# Design review: a minibinder against VacJ

The target is VacJ, represented by a strongly acidic sequence that may be a single domain of the protein. Its binding site is made mostly of helices and loops, where aspartates and glutamates surround a tryptophan and several aliphatic side chains.

Target sequence: MKLLNRSALSVKPTQAFVDWINSLEPTVGEDDLTLDDVERESTVYLIPEMDTPEALAAYVRERHLDLLETELRGWEEDSRQWPEPLDWALFEQFLIVEHSYLALDLDDEVPMEISEIDDELLLETDED

The starting binder is a helical miniprotein of 93 residues: SEVEEALESLWRTYKKKMRRGTGKFRREFLRIVGRAMGVSPDDVTIDDAARAVDDPEARRQFRELLLRYPSHQENYIRFVRQLRFLMRLRAAQ

Here is the predicted structure of the unmutated complex.
């Protein structure tokens, strides 16, 4: 068991976020996504270690636009299609943040690996 | 089963993500899978996609497609990783 020098944010969608996703391209008869569908795609963000609830709240407050934009961009890259304004109220309407002060790596056999997204594409599309 | 529900959810979700922008990426993606699997693009299933992502000819075409649509690269990588995980889980049952 290995201790990471990171805390974690678990970012989950609300129904309002799902409703926005389903409003994208509504003219084709395609099944709408459910909250469960979108929750299966939720992201954990590793952040600097935080020792107190106040430090976490300040971090989230400072970074909320970055988190919101990351989540919106995952579903629509054209920022002209995003809701306006991008602010704390929209962040709270769209996303639920849960935190963990400790991040532990339970895998004693396989070391943690870190890679860039561009490098991962080469791995997924190259011949073996 | 829970694995089958997860695969259905994954496919439904990725089809939605593929429509980002103009929908051209989705149309070309489904054509590549359809050609590789001998099915109409409209009839492509997640099992067809699972075979196509490991088919050498289709992999080359997906690479060429993703180079033309770089904004779709991250979603493709996530999709393939989740798909392979769920296919291994299903095979182990």
């Amino acid at each position: 068991m290995k201790l990471l020098n990171r805390s974690a944010l678990s970012v989950k969608p609300t129904q309002a976020f799902v409703d926005w996703i389903n409003s994208l391209e509504p003219t084709v008869g395609e099944d709408d996504l459910t909250l469960d569908d979108v929750e299966r795609e939720s992201t954990v963000y590793l952040i600097p270690e935080m020792d107190t609830p106040e430090a976490l709240a300040a971090y989230v407050r400072e970074r909320h636009l970055d988190l919101l934009e990351t989540e919106l961009r995952g579903w629509e890259e054209d920022s002209r299609q995003w809701p306006e304004p991008l602010d704390w109220a929209l962040f709270e309407q769209f996303l639920i943040v849960e935190h963990s002060y400790l991040a532990l790596d339970l895998d004693d056999e396989v070391p943690m690996e870190i890679s860039e997204i561009d490098d991962e594409l080469l791995l997924e599309t190259d011949e073996d | 089963s829970e694995v089958e529900e997860a695969l259905e959810s994954l496919w439904r979700t990725y089809k939605k993500k593929m429509r980002r922008g103009t929908g051209k990426f989705r149309r070309e993606f489904l054509r590549i899978v359809g050609r590789a699997m001998g099915v109409s693009p409209d009839d492509v299933t997640i099992d067809d996609a699972a075979r196509a992502v490991d088919d050498p000819e289709a992999r080359r075409q997906f690479r060429e497609l993703l180079l033309r649509y770089p904004s779709h690269q991250e979603n493709y990588i996530r999709f393939v990783r989740q798909l392979r995980f769920l296919m291994r889980l299903r095979a182990a049952q």

Nothing here is measured: every structure and every outcome is a prediction. Each step applies mutations to the parent sequence, meaning the best binder so far. At the outset, binder helix 1 lies against target Leu33, Asp37, Glu41 and Trp75, while helices 4 and 5 meet the stretch around target Leu121.

## Helix 1, its loop and the helix 5 face

Step 1 grafts Val53 to Leu, Asp54 to Asn and Ile77 to Val onto the parent sequence and leaves its predicted grip about the same. Positions 53 and 54 make no lasting contact, and the smaller Val77 rests on target Glu120 and Leu121 as isoleucine does. The parent stays.

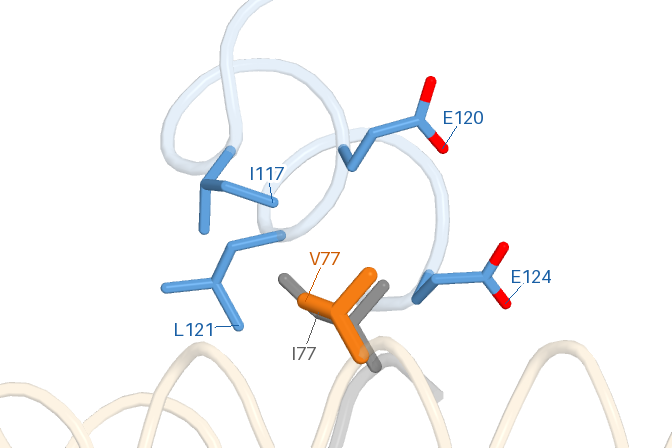
Ile77 to Val near target Ile117, Glu120 and Leu121, with the old side chain gray, the new one orange and target residues blue. Each close-up shows one of several predicted models, with close polar atoms joined by dashes; some don't hold up in repeat predictions, and the text doesn't count them.

If step 2 goes ahead with Ser9 to Val, Glu74 to Leu and Val80 to Asn, the parent is predicted to be by far the better binder. Val9 touches target Asp37 but cannot donate serine's hydrogen bond. Leu74 only grazes target Ile117, and Asn80 gains a hydrogen bond to target Glu124. Covering a carboxylate with a nonpolar group is a plausible cost, though it is not tested alone.

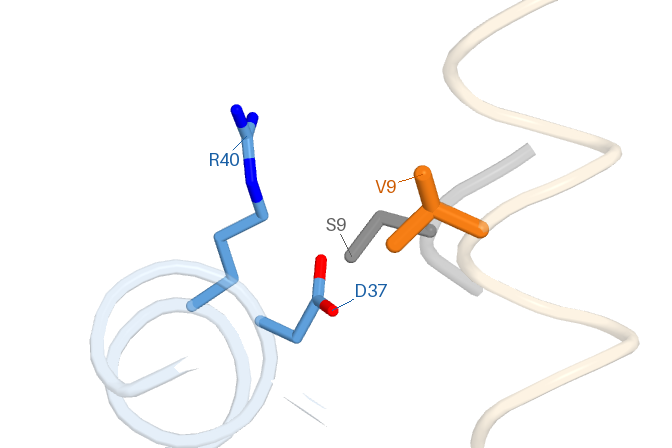
Ser9 to Val beside target Asp37 and Arg40.

For predicted binding, step 3, with Lys16 to Arg, Asp54 to Asn and Ile77 to Val, is beneficial. Lys16 simply leans on target Ile21 and Leu33, whereas arginine hydrogen-bonds to target Asn22 and the Asp31 backbone while lying against Leu33 and Trp75. The other two mutations were part of the neutral first step, which suggests that arginine's extra hydrogen-bond donors help here. All three carry forward.

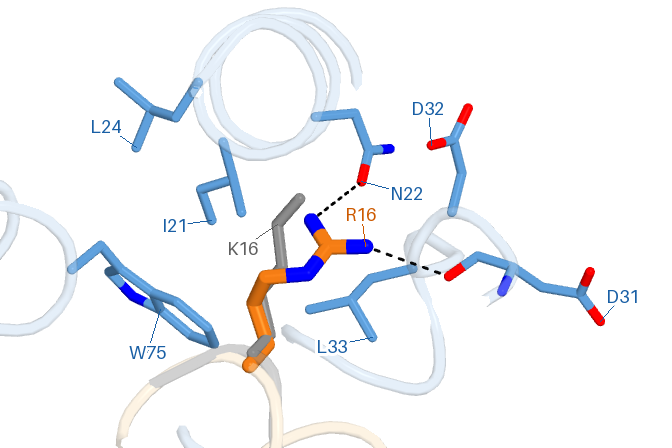
Lys16 to Arg among target Asn22, Asp31, Leu33 and Trp75.

The step 4 mutant, with Arg20 to Val, Arg59 to Phe and Gln73 to Tyr, looks like a setback in the predictions. Val20 still touches target Trp75 but gives up the salt bridge to Glu77, and Phe59 loses hold of target Glu124. Tyr73 keeps the contact with target Leu121. Removing two charge pairs from so acidic a site may explain the loss.

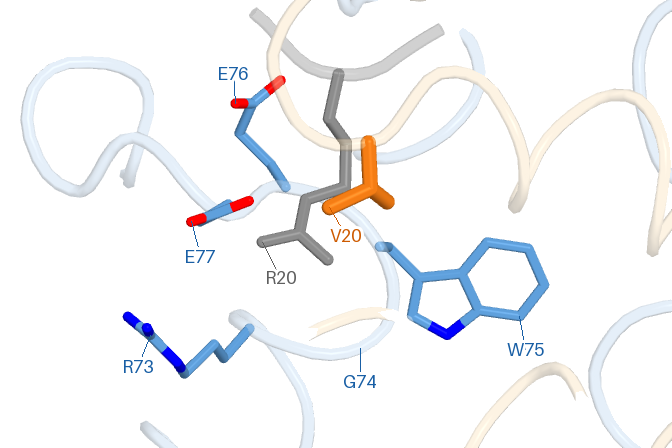
Arg20 to Val beside target Trp75, Glu76 and Glu77.

Binding-wise, the step 5 variant, Arg20 to Met with Met87 to Arg, is predicted to be improved. Met20 also gives up the salt bridge, but lies along target Trp75, Glu76 and Glu77, so this loop position appears not to need a charge. Arg87 has no stable partner, although it could add general attraction to an acidic target. Both mutations are kept.

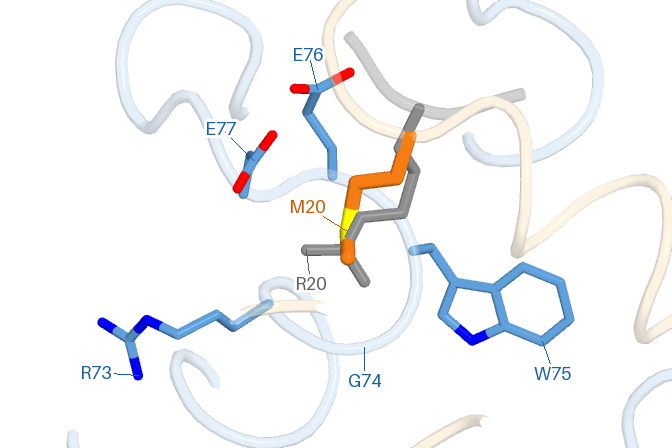
Arg20 to Met beside target Trp75, Glu76 and Glu77.

## The charged side chains across the interface

The step 6 variant, with Lys17 to Gly, Glu74 to Asp and Arg78 to Leu, is expected to bind far less strongly. It cannot be placed reliably on the target, so only the parent's contacts offer clues. There, Lys17 pairs with target Glu41 and lies on Trp75, Glu74 touches target Ile117, and Arg78 hydrogen-bonds to target Thr43 and the Glu41 backbone. Glycine and leucine cannot supply those polar contacts, and glycine may also weaken helix 1.

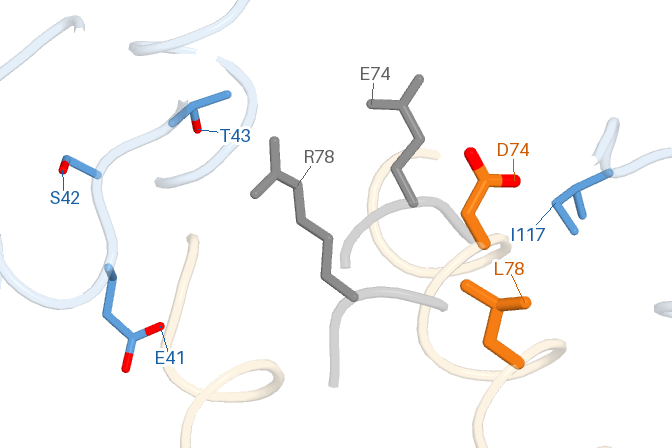
Glu74 to Asp and Arg78 to Leu, with target Glu41, Thr43 and Ile117.

Adding Arg19 to Lys, Glu74 to Leu and Arg87 to Lys in step 7 leaves the modelled grip essentially unchanged. Position 19 trades contact with target Thr27 for a hydrogen bond to the Pro26 backbone and a salt bridge to Glu30. Leu74 and Lys87 merely brush target Ile117 and Asp128, respectively. These positions seem tolerant, and the parent stays.

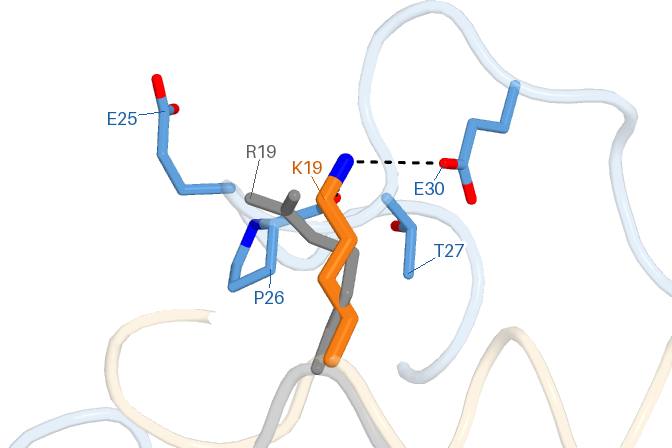
Arg19 to Lys near target Pro26, Thr27 and Glu30.

With Arg51 to Pro and Arg81 to Lys, step 8 is predicted to roughly match the parent. Position 51 has no regular contact in either form. Lys81 keeps the positive charge but scarcely reaches target Glu120, arginine's salt-bridge partner, so a nearby charge may be enough. Neither mutation is kept.

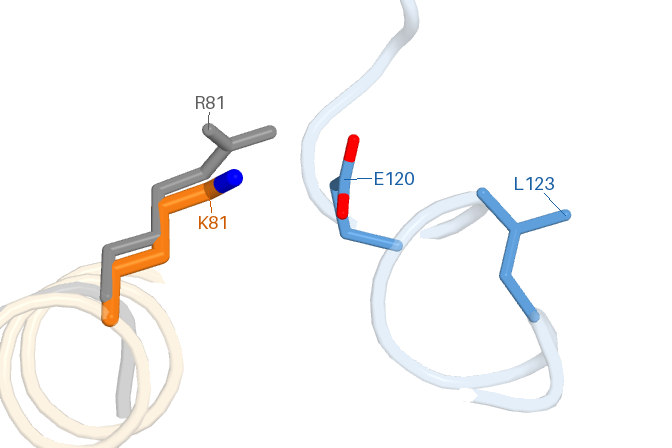
Arg81 to Lys beside target Glu120 and Leu123.

Step 9, combining Lys17 to Trp, Arg51 to Tyr and Asn54 to His, is very harmful to predicted binding, and no dependable bound arrangement emerges. Positions 51 and 54 have little or no contact in the parent, so suspicion falls on position 17. A bulky indole there cannot reproduce lysine's pairing with target Glu41 and may crowd target Trp75.

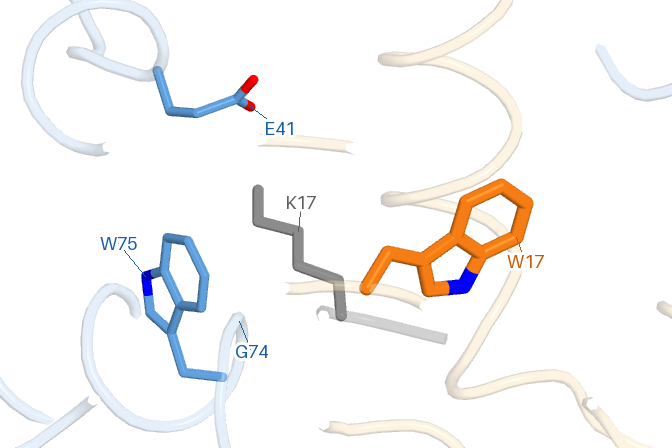
Lys17 to Trp, laid onto the parent's pose, with target Glu41, Gly74 and Trp75.

The step 10 mutant, with Arg51 to Gln, Arg63 to Met and Arg78 to Met, looks like a large predicted loss, again without a trustworthy placement. In the parent, Arg63 lies against target Leu121 and Leu122, a role methionine might fill. Methionine cannot replace the hydrogen bonds from Arg78 to target Glu41 and Thr43, making that the likelier cause.

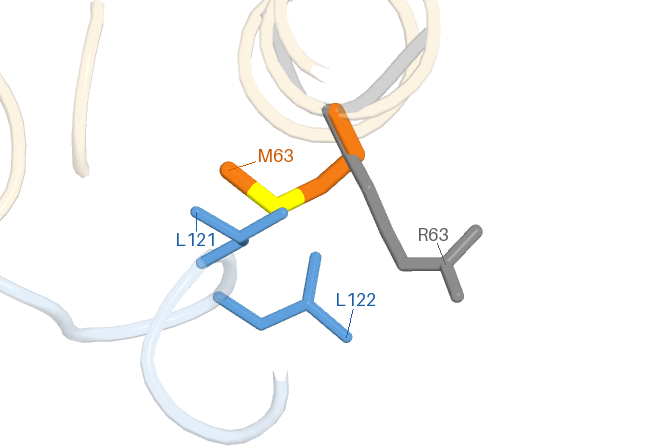
Arg63 to Met, laid onto the parent's pose, with target Leu121 and Leu122.

In step 11, Lys16 is restored by Arg16 to Lys, alongside Lys17 to Phe and Arg81 to Leu, and computed binding is severely impaired. The variant has no convincing position on the target. The three parent residues form salt bridges with target Glu30, Glu41 and Glu120, respectively, so several attachments are disturbed at once and the blame cannot be divided.

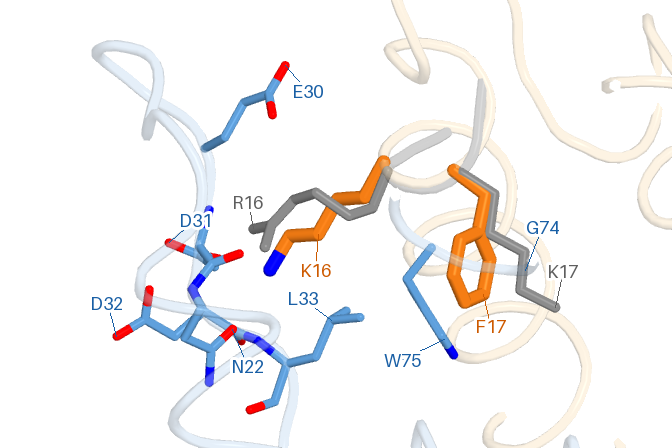
Arg16 to Lys and Lys17 to Phe, laid onto the parent's pose, with target Asn22, Glu30, Leu33 and Trp75.

The step 12 variant, Arg81 to Gly with Gln82 to Tyr, is expected to bind less strongly. Glycine removes the salt bridge to target Glu120 and may loosen helix 5. Gln82 only skims target Arg40 and Glu41, and tyrosine offers little in return, just grazing that arginine. The parent stays.

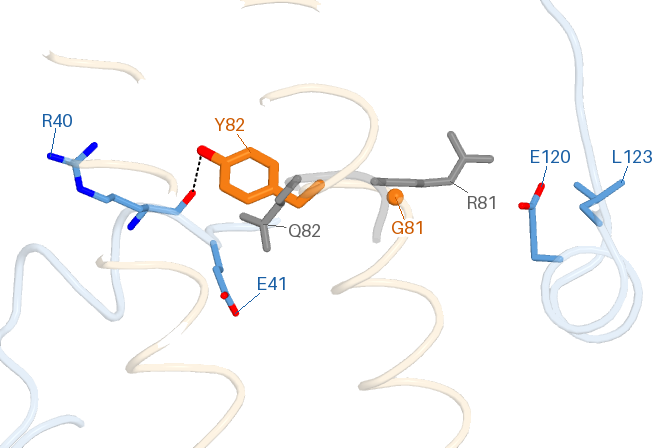
Gln82 to Tyr and Arg81 to Gly, with target Arg40, Glu41 and Glu120.

## The surface around target Asp37, Glu41 and Trp75

Grafting Thr13 to Val, Arg16 to Lys and Arg87 to Met onto the parent in step 13 leaves its predicted grip about the same. Val13 adds target Leu33 and Asp37 to threonine's contacts with Glu41 and Trp75. Lys16 still packs but loses arginine's hydrogen bonds and salt bridge, and position 87 remains unengaged. A gain at 13 may offset a loss at 16, and nothing is kept.

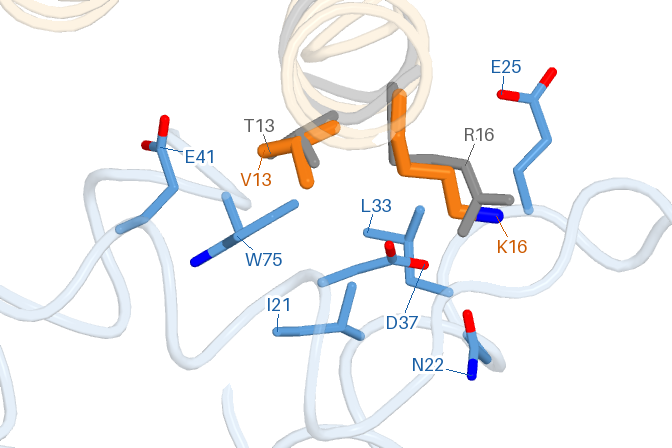
Arg16 to Lys and Thr13 to Val among target Asn22, Leu33, Asp37, Glu41 and Trp75.

If step 14 goes ahead with Thr13 to Val, Met20 to Ser and Gln82 to Arg, the parent is predicted to be outperformed. Val13 makes the same broader contact, now with Arg16 in place. Ser20 swaps packing for a hydrogen bond to the backbone of target Glu77, and the backbone of binder Gly21 bonds to target Glu76. Arg82 forms a salt bridge with target Glu41 as binder Lys17 relinquishes its own. All three mutations may contribute, and all carry forward.

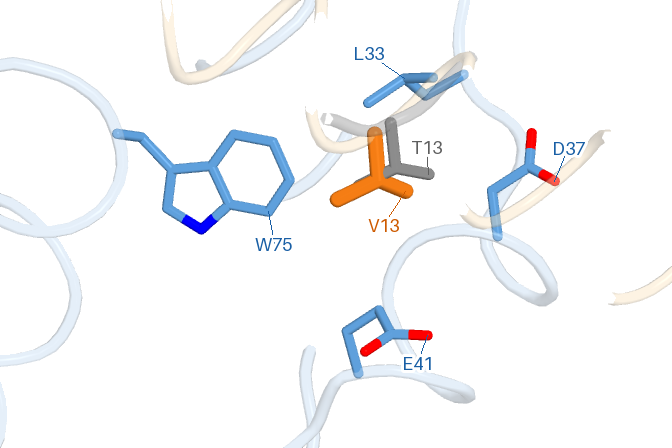
Thr13 to Val among target Leu33, Asp37, Glu41 and Trp75.

For modelled binding, step 15, with Val13 to Leu, Leu66 to Met and Tyr76 to Val, is very harmful. Though larger, Leu13 loses contact with target Leu33 and Asp37, hinting that a compact shape fits better. Met66 stays on target Leu121, but Val76 no longer reaches it as tyrosine does. Either loss could account for the result.

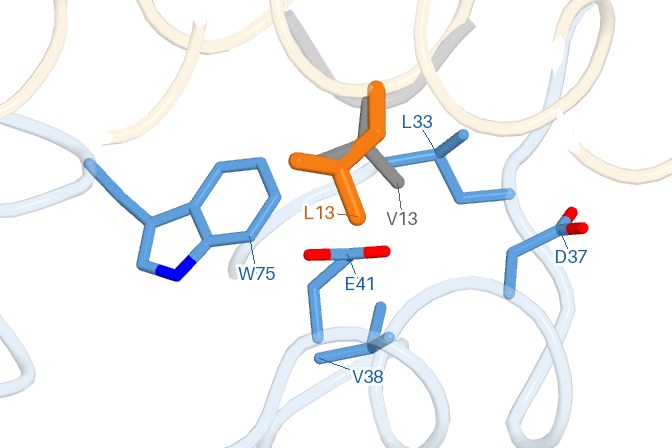
Val13 to Leu among target Leu33, Asp37, Glu41 and Trp75.

The step 16 mutant, with Ser9 to Asp, Arg12 to Thr and Asn75 to Gly, looks much worse in the predictions. Asp9 pairs with target Arg40 but replaces a hydrogen bond to target Asp37 with a like charge. Thr12 drops the salt bridge to that same aspartate, and Gly75 loses a hydrogen bond to the backbone of target Gly74. As in step 2, depriving target Asp37 of partners seems costly.

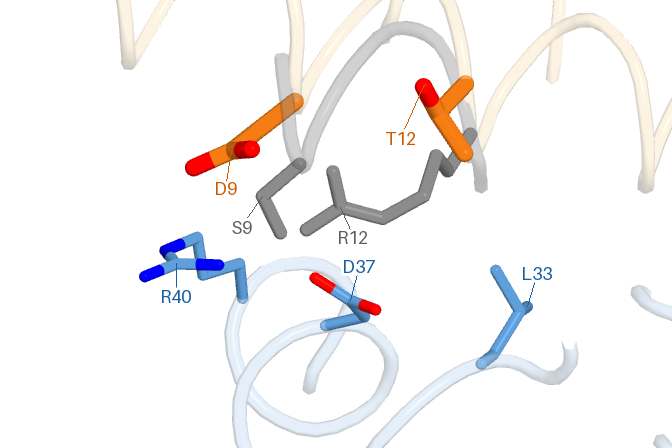
Ser9 to Asp and Arg12 to Thr near target Leu33, Asp37 and Arg40.

## The stretch from target Ile117 to Glu124

The step 17 variant, with Ala6 to Val, Glu74 to Tyr and Arg81 to Ala, is expected to bind less strongly. Val6 and Tyr74 turn glancing contacts into packing against target Arg40 and Ile117, respectively. Target Glu120, however, loses both its salt bridge with binder Arg81 and its contact with binder Val77. The added packing apparently does not compensate.

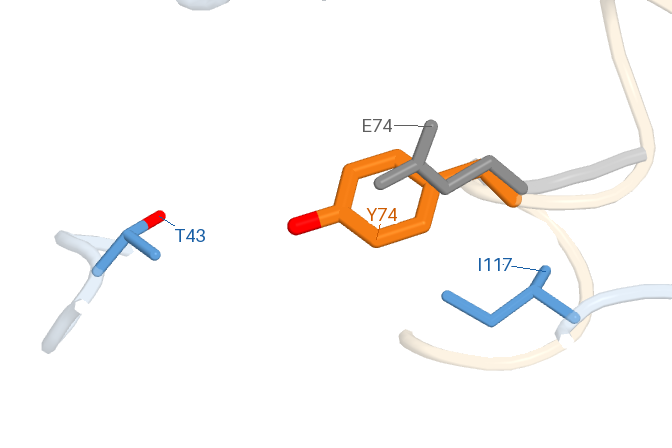
Glu74 to Tyr beside target Thr43 and Ile117.

Introducing Lys17 to Phe and Arg59 to Lys in step 18 greatly loosens the predicted grip, leaving no reliable bound structure. In the parent, Lys17 lies on target Trp75 and Arg59 pairs with target Glu124. Lys59 preserves the charge, so Phe17 is the stronger suspect. Since Lys17 has no salt bridge in this parent, the contacts do not fully explain so large a loss.

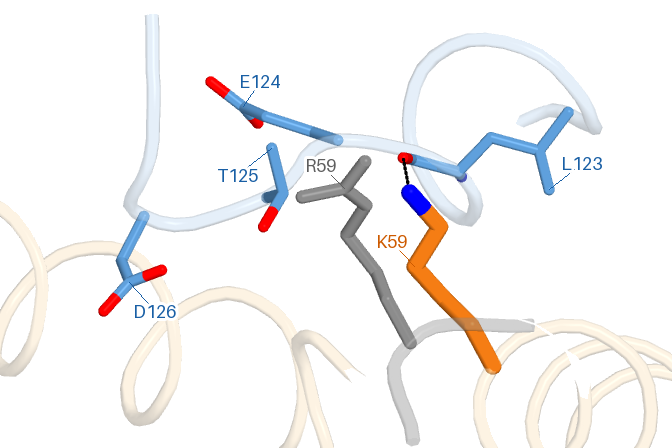
Arg59 to Lys near target Glu124, Thr125 and Asp126.

## The whole interface

The best design comes from step 14: SEVEEALESLWRVYKRKMRSGTGKFRREFLRIVGRAMGVSPDDVTIDDAARAVNDPEARRQFRELLLRYPSHQENYVRFVRRLRFLRRLRAAQ

It differs from the start by Thr13 to Val, Lys16 to Arg, Arg20 to Ser, Asp54 to Asn, Ile77 to Val, Gln82 to Arg and Met87 to Arg. It is predicted to bind far better than the start, with a confidently modelled interface.

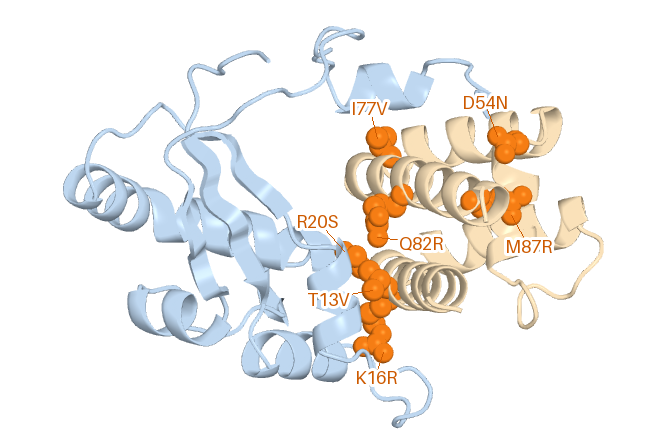
The final complex, with the target pale blue, the binder pale orange and side chains that differ from the start as orange spheres.

The predictions favor a binder that meets VacJ's carboxylates with positive charges and hydrogen-bond donors while covering its nonpolar patches. On helix 1, that means Ser9 and Arg12 for target Asp37, a compact valine at 13 against target Leu33 and Trp75, and arginine at 16 for target Asn22, Glu25 and the nearby backbone. Lysine is favored at 17, since every variant replacing it fares far worse, though always alongside other mutations. Loop position 20 needs no charge and accommodates a small hydrogen-bonding serine.

On helices 4 and 5, the favored pattern has Arg78 bonding to target Thr43, Asn75 to the backbone of target Gly74, and positive side chains at 59, 81 and 82 facing target Glu124, Glu120 and Glu41, respectively. Binder Leu66, Gln73 and Tyr76 cover target Leu121, with binder Val77 against target Ile117.

The predictions disfavor acidic or nonpolar residues at binder position 9, aromatics or glycine at 17, uncharged residues at 78 or 81, and a larger residue at 13 combined with a smaller one at 76. Because every step changes several residues, each of these preferences remains an inference.